The surface this binder covers on its target, a bacterial DUF4254 domain-containing protein, is a mix of helices and loops, with nonpolar and aromatic side chains lying next to polar and acidic ones.

Target sequence: MDKALRIELLRRWLLVVFPSYLRYLSMLDKNRVWLDRFPLDRRTLVQRVLDEETAYCQRLADELEALGEYPELASYPEDAGRLNYLEMAVALQKTVERLEINVRRLSADRAEAAQDQAMAELLEDGIALLQRHIEELKPFALQWSSNASAT

Starting minibinder, 64 residues: MEFVNKDPLRVNLFLLSLFILKSAVRAGASPEKIAERREFARRYGREVLPSEEEVEAALREAAS

Folding the sequences together gives this model.
């Protein structure tokens, strides 16, 4: 795989995975505003998801360092500034929606890396990680229903 | 950390800048490159933390 393309993919995935709604919500917990109002199991899940995402980001950063490159901060266009007003279930639903979009984006990048086995495995591990987080978070997410007849 | 500016984008950029600084130090990057990463993190930290003392403490911890 071309070195320039490898660097571009590593930087893109780092910028997709590291800045997240859950990371922001975890920082609110340090201000003891949001997470103190939720059950311990949800707080534990959020922290584990964040720890696993951070560990994956460290793998991406290690690969960039091995290439003599460092992550570049690009503009982050997503406006997440209103999450601090949302209930946890709504915030988790928005997180799941973002993760689903990101899985689709990153699956396309995985296809581009198909001929580089080491890169393809790294990206596949990331996709599987995000898919597992989607599955774990969905039960606690608020579902916006167009068929709300069940309520 | 106690953020005075709770904008999720700015907080996440600060946290990412600290992560980058820590990664550069761990990797043994040149003093020049570490200083660049430290200055970027300082700029982001000033936007979200209440004092220069808290910014420098976060930088010191990330670079340790």
């Amino acid at each position: 795989m071309d070195k320039a393309l490898r660097i571009e993919l590593l930087r893109r995935w780092l910028l997709v995975v590291f800045p997240s709604y859950l990371r922001y919500l975890s920082m609110l917990d340090k201000n003891r505003v949001w997470l103190d109002r939720f059950p311990l199991d949800r707080r534990t899940l959020v922290q584990r998801v964040l720890d696993e995402e951070t560990a994956y980001c460290q793998r991406l950063a290690d690969e960039l360092e091995a290439l003599g490159e460092y992550p570049e901060l690009a503009s982050y266009p997503e406006d997440a500034g209103r999450l601090n007003y949302l209930e946890m279930a709504v915030a988790l639903q928005k997180t799941v929606e973002r993760l689903e979009i990101n899985v689709r984006r990153l699956s396309a990048d995985r296809a581009e890396a198909a001929q580089d086995q080491a890169m393809a495995e790294l990206l596949e591990d990331g996709i599987a990680l995000l898919q597992r987080h989607i599955e774990e978070l969905k039960p606690f997410a608020l579902q916006w229903s167009s068929n709300a007849s069940a309520t | 950390m106690e953020f005075v500016n709770k904008d999720p984008l700015r907080v996440n950029l600060f946290l990412l800048s600290l992560f980058i600084l820590k990664s550069a130090v761990r990797a043994g990057a040149s003093p020049e490159k570490i200083a660049e990463r430290r200055e970027f993190a300082r700029r982001y930290g000033r936007e979200v933390l209440p004092s220069e003392e808290e910014v420098e403490a976060a930088l010191r911890e990330a670079a340790s």

The binder meets this surface mostly through its first helix, with some help from its second. Each design adds mutations to the current lead, the best binder so far. All structures and outcomes here are computed predictions, plausible but untested by experiment.

The first design makes L16P and S23E in the first helix, and is predicted to bind far less strongly than the start. L16 lay against target F18 and L73, and S23 hydrogen-bonded to target Q58. No reliable pose remains. Proline probably disrupts the helix, though the glutamate may share the blame.

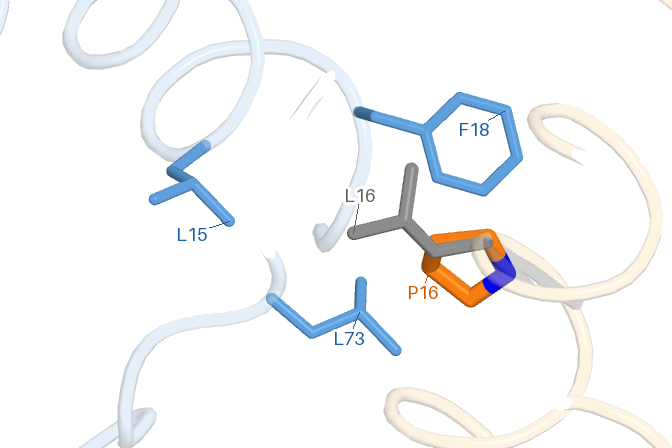
L16P near target L15, F18 and L73, with the old side chain gray, the new orange and the target blue. The close-ups each come from a single predicted structure, whose polar contacts are dashed; the text counts only contacts that most of the models share.

Applied together, P8I, N12Y and R26Y strongly disfavor predicted binding. P8 rested on target Y24, A80 and G81, N12 hydrogen-bonded to the backbone of target S20, and R26 touched target Q58. The binder now has no settled position, perhaps because the first two sites lack room.

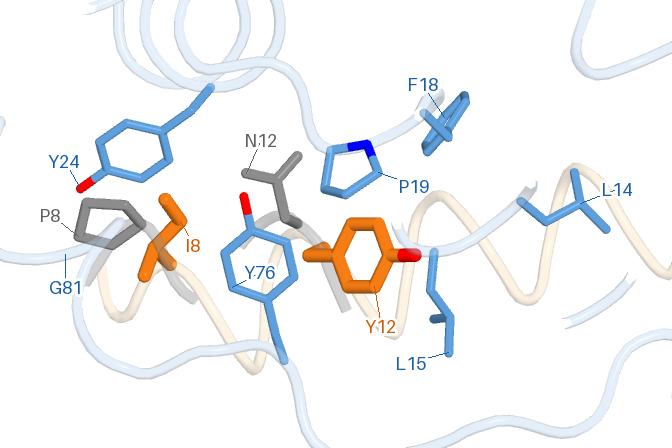
N12Y and P8I among target F18, P19, Y24 and Y76.

With E2P, L13V and S23R, predicted affinity is about the same, and the lead stays. R23 keeps the hydrogen bond to target Q58 and adds salt bridges to target D62 and E65. V13 meets target L73, while loop position 2 stays peripheral. The added contacts bring no evident net gain.

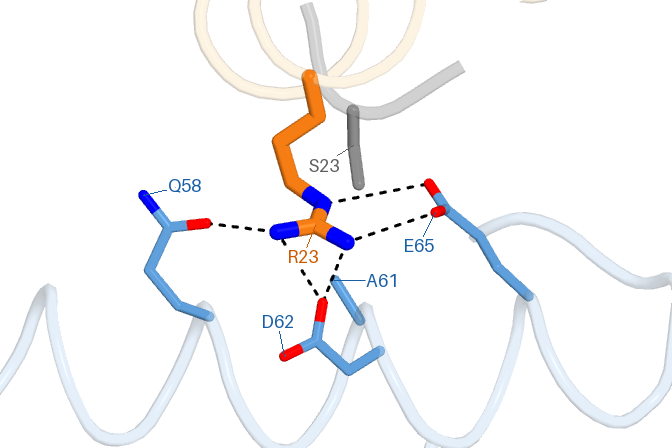
S23R beside target Q58, A61, D62 and E65.

If P8R goes ahead, the current lead is expected to remain the better binder. Proline's fit against target Y24 gives way to an uncertain pose. A compact ring suits the start of a helix, and a long, charged chain may fit poorly here.

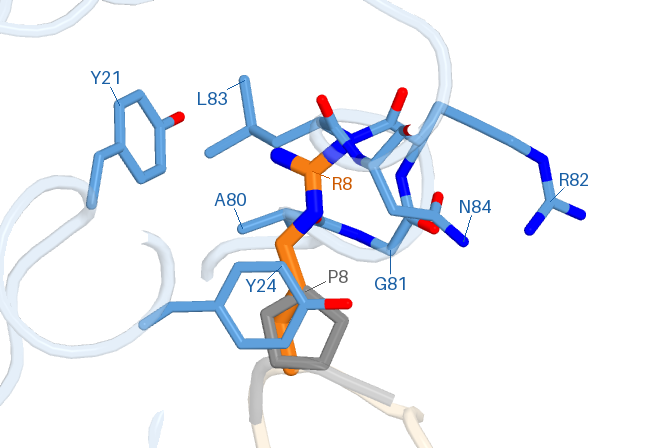
P8R near target Y24, A80 and G81.

The design with M1F and F40M is predicted to bind more strongly, and becomes the lead. In the opening loop, F1 rests on target M27, which methionine only grazed. On the second helix, M40 reaches target L73, where phenylalanine had no steady partner. Either nonpolar contact could explain the gain.

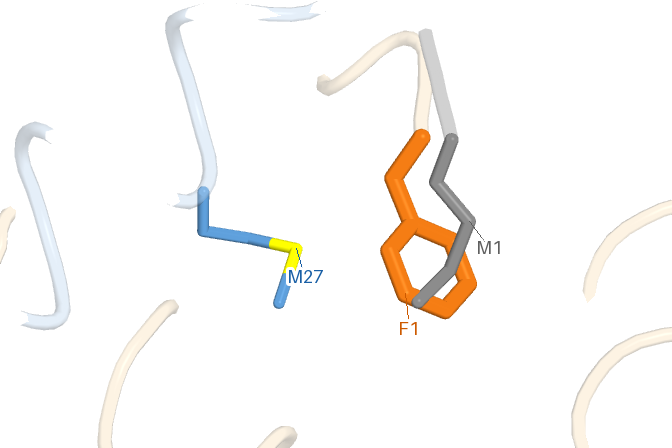
M1F beside target M27.

On this new lead, K33F disfavors modelled binding. The second-helix lysine hydrogen-bonded to the backbone of target G68; phenylalanine cannot, and leans on target Y70 instead. Binder R37 also loses its salt bridge to target E65, so the ring seems a poor trade for polar contacts.

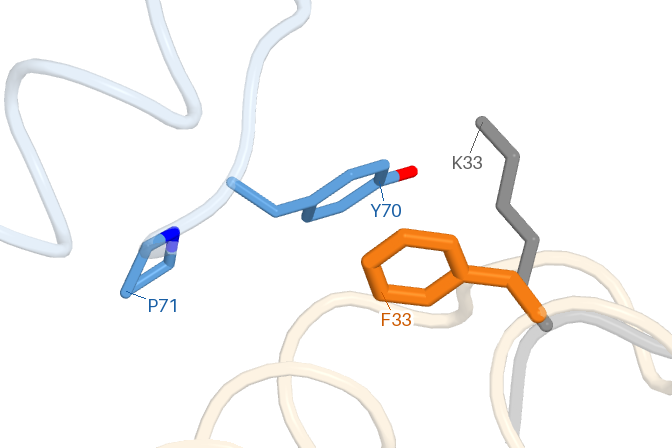
K33F with target Y70 and P71.

Predicted affinity falls sharply with F1M and F19E, and no dependable pose emerges. F1M merely restores the original residue, so suspicion falls on F19E, which puts a charge where a first-helix ring lay against target F18, T54, C57 and Q58.

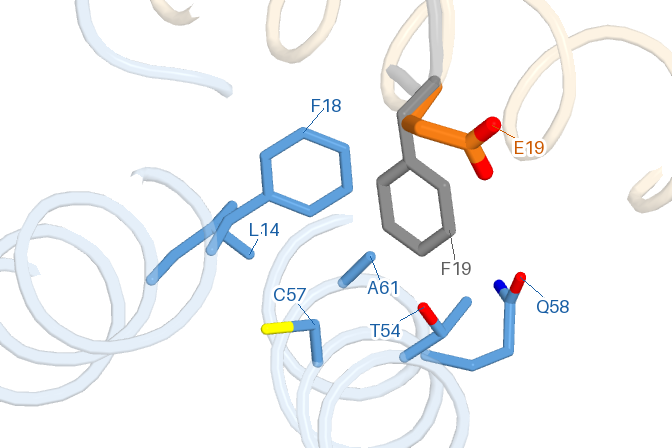
F19E among target F18, T54, C57 and Q58.

Make I20R and S23E, and the current lead should still bind better, according to the prediction. Position 20 leaves target L14, Y70 and L73 for salt bridges with target D62 and E65, while E23 loses hold of target Q58. The binder shifts, and its L15 and F19 come off target F18. The salt bridges apparently cannot repay the lost packing.

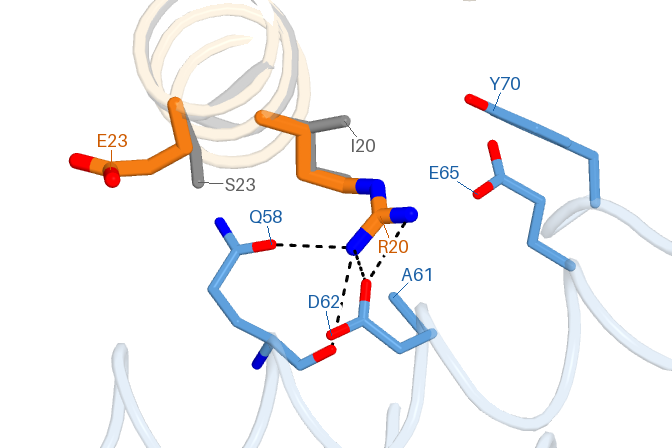
I20R and S23E near target Q58, D62, E65 and Y70.

The F19V design binds more strongly in the model and takes the lead. Valine gives up some of the ring's reach but stays against target Q58, with a backbone hydrogen bond to it. Elsewhere, binder K6 gains a salt bridge to target D29 and N12 meets target Y76, while F1 leaves target M27. A smaller nonpolar residue may let the helix seat better.

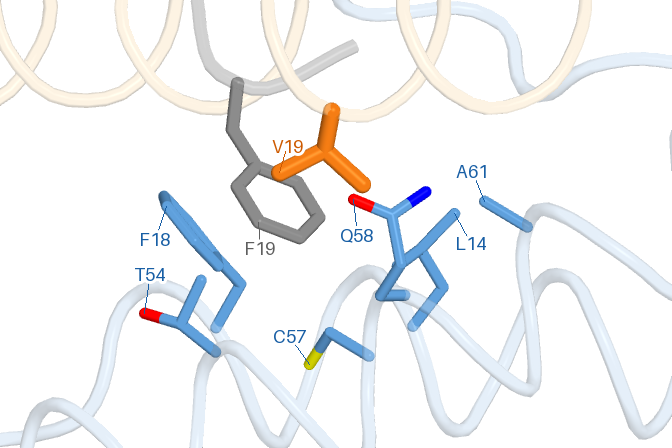
F19V among target F18, T54, C57 and Q58.

Adding F1M, I20L and K22R favors predicted binding, and all three carry forward. L20 spans target Y70, P71 and L73, where isoleucine had reached only P71. R22 touches target Q58 as lysine did, and position 1 has no steady contact either way. Leucine's fit against the loop is the likeliest cause, though it is not tested alone.

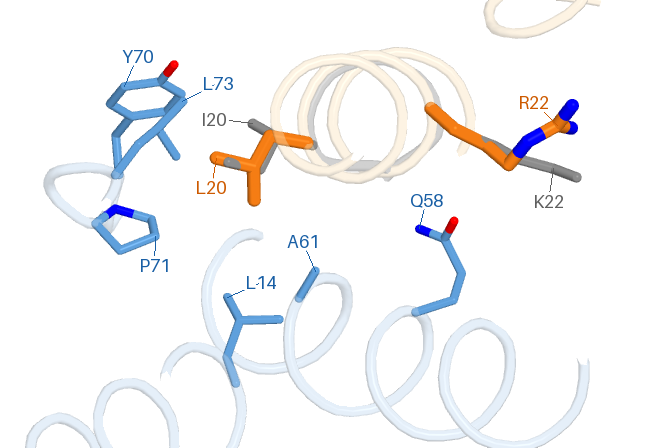
I20L and K22R with target Q58, Y70, P71 and L73.

With P8S, N12S and L16K, computed affinity is greatly diminished. The binder adopts a different pose: S8 is barely engaged, S12 hydrogen-bonds to target Q58, and K16 pairs with target D62. These polar replacements probably cannot hold the nonpolar surface around target L14, F18 and Y24 that the old residues covered.

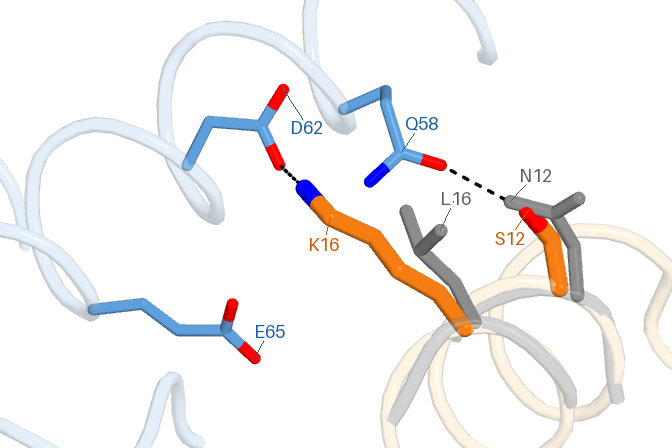
N12S and L16K with target Q58, D62 and E65.

If P8K and M40F go in, the current lead is the far better predicted binder. P8 sat on target Y24 and M27, and M40 on target Y70; now the binder cannot be placed reliably. Lysine echoes the earlier arginine at position 8, but undoing F40M may cost something too.

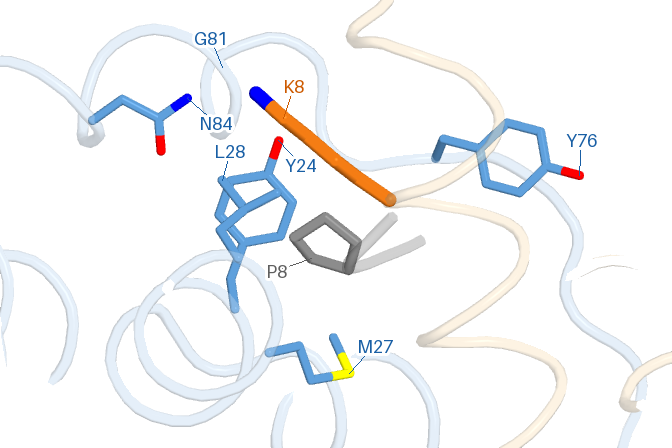
P8K near target Y24, M27 and Y76.

The design carrying L16F, A24L and R37W is predicted to bind far more weakly, with no convincing pose. L16 nestled among target L14, F18 and L73, A24 only brushed target E65, and R37 formed a salt bridge with that glutamate. Crowding and the lost charge are both plausible causes.

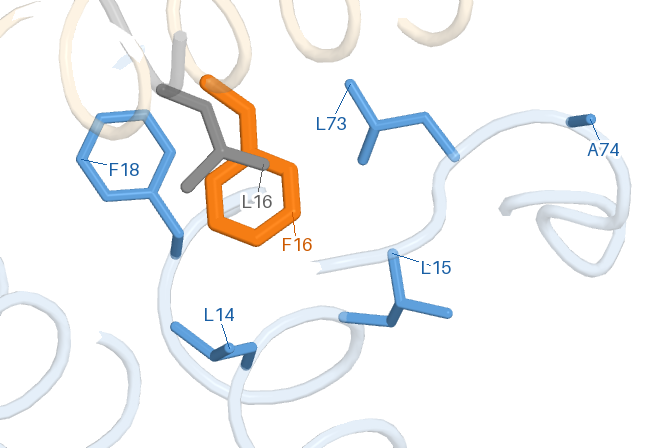
L16F among target L14, F18 and L73.

Together, K6S, N12G and A29R heavily disfavor modelled binding and leave the pose unresolved. Serine cannot replace K6's salt bridge to target D29. Glycine removes a side chain that hydrogen-bonded to target S75, and may loosen the helix. Loop residue A29 had hardly any contact to lose.

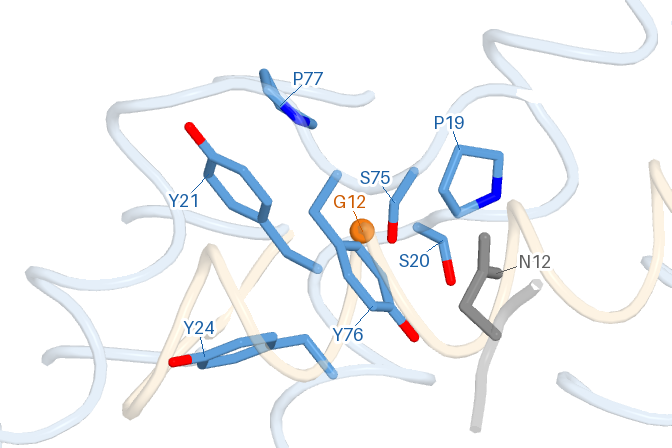
N12G near target P19, S75 and Y76.

Predicted affinity drops steeply with L15A alone. Alanine still touches target F18, as leucine did, but the binder shifts: its P8 leaves target M27 and its N12 leaves target F18. Leucine's bulk seems to hold the first helix in register.

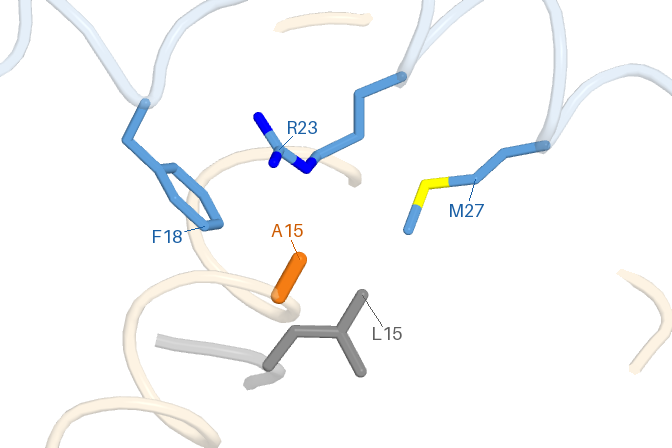
Binder L15A beside target F18, R23 and M27.

Introduce L9W and R37M, and the current lead is expected to bind far better. L9 lay on target S75 and Y76, while R37 engaged target E65 and Y70. No clear pose survives. Tryptophan may be too large for that loop, and methionine cannot form a salt bridge.

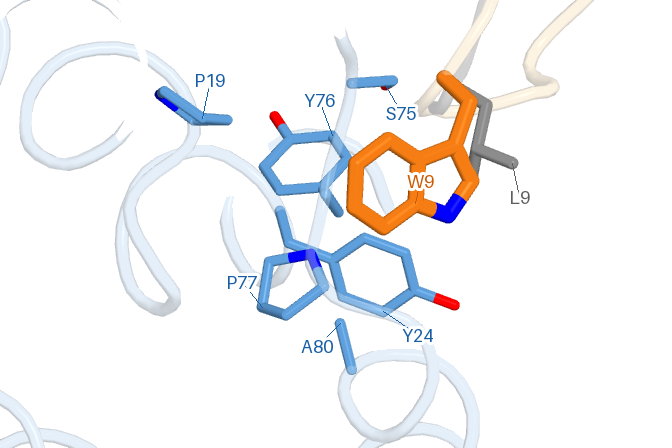
L9W near target Y24, S75 and Y76.

The P8S, L20R and S23E design is computed to bind much less strongly. The pose shifts, S8 moves to target L83, and arginine at 20 again abandons the loop for target D62 and E65. S23 had fitted against those acids, whereas E23 keeps only a hydrogen bond to target Q58, plausibly because like charges repel.

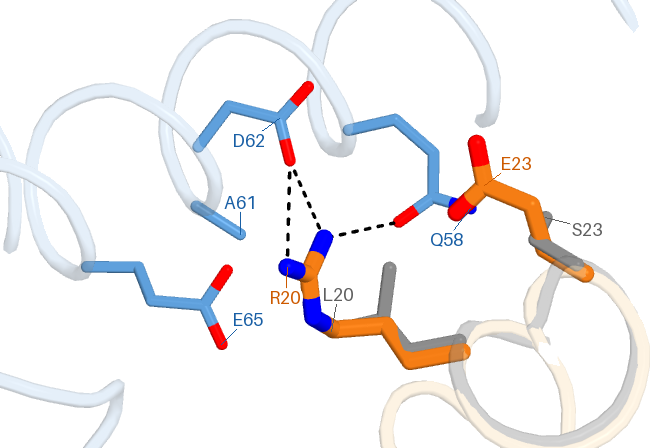
L20R and S23E with target Q58, A61, D62 and E65.

Applied to the lead, K33R and R37W strongly disfavor predicted binding, leaving no trustworthy pose. Both original second-helix residues formed salt bridges with target E65. K33R keeps its charge, so the bulky, neutral tryptophan is the likelier culprit, though R37 is never mutated alone.

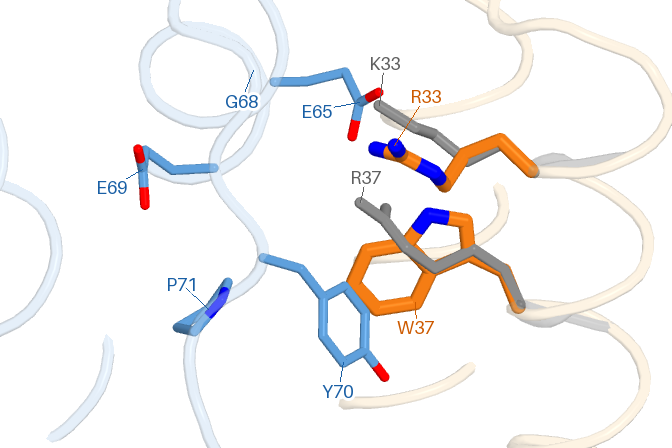
R37W and K33R near target E65, G68 and Y70.

The best design overall carries F19V, I20L, K22R and F40M, with position 1 back to methionine. It is predicted to bind far better than the start, in a well-defined pose.

Final sequence: MEFVNKDPLRVNLFLLSLVLLRSAVRAGASPEKIAERREMARRYGREVLPSEEEVEAALREAAS

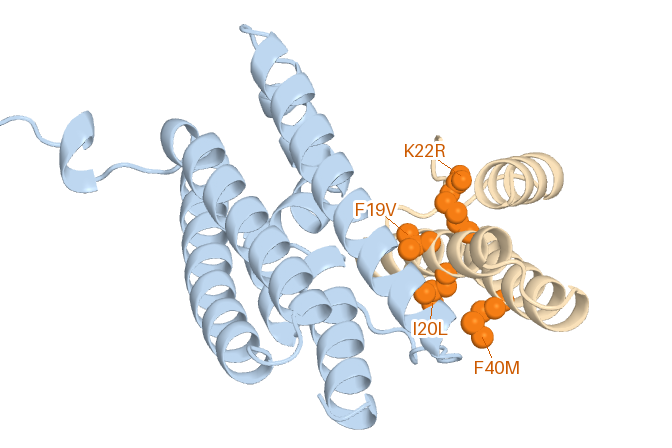
The final complex, with the target pale blue, the binder pale orange and the mutated side chains as orange spheres.

So what does this target want? The predictions favor a helix with medium-sized nonpolar side chains: binder L15 and L16 on target F18, valine in preference to phenylalanine at 19, and leucine at 20 against target Y70, P71 and L73. Near the start of that helix, they favor keeping P8 on target Y24 and M27, and L9 and N12 by target S75 and Y76. Single mutations back the choices at 8, 15 and 19; the others rest on combined changes.

At the acidic edge, the favored design puts a small hydrogen-bonding serine at 23 and positive charges at 26, 33 and 37, facing target D62 and E65, with binder M40 on nearby target Y70. The predictions argue against charges at binder positions 8, 16, 19 and 20, glutamate at 23, alanine at 15, and aromatic rings replacing the second helix's charges. New salt bridges look like a poor bargain when they pull the binder off its nonpolar footing.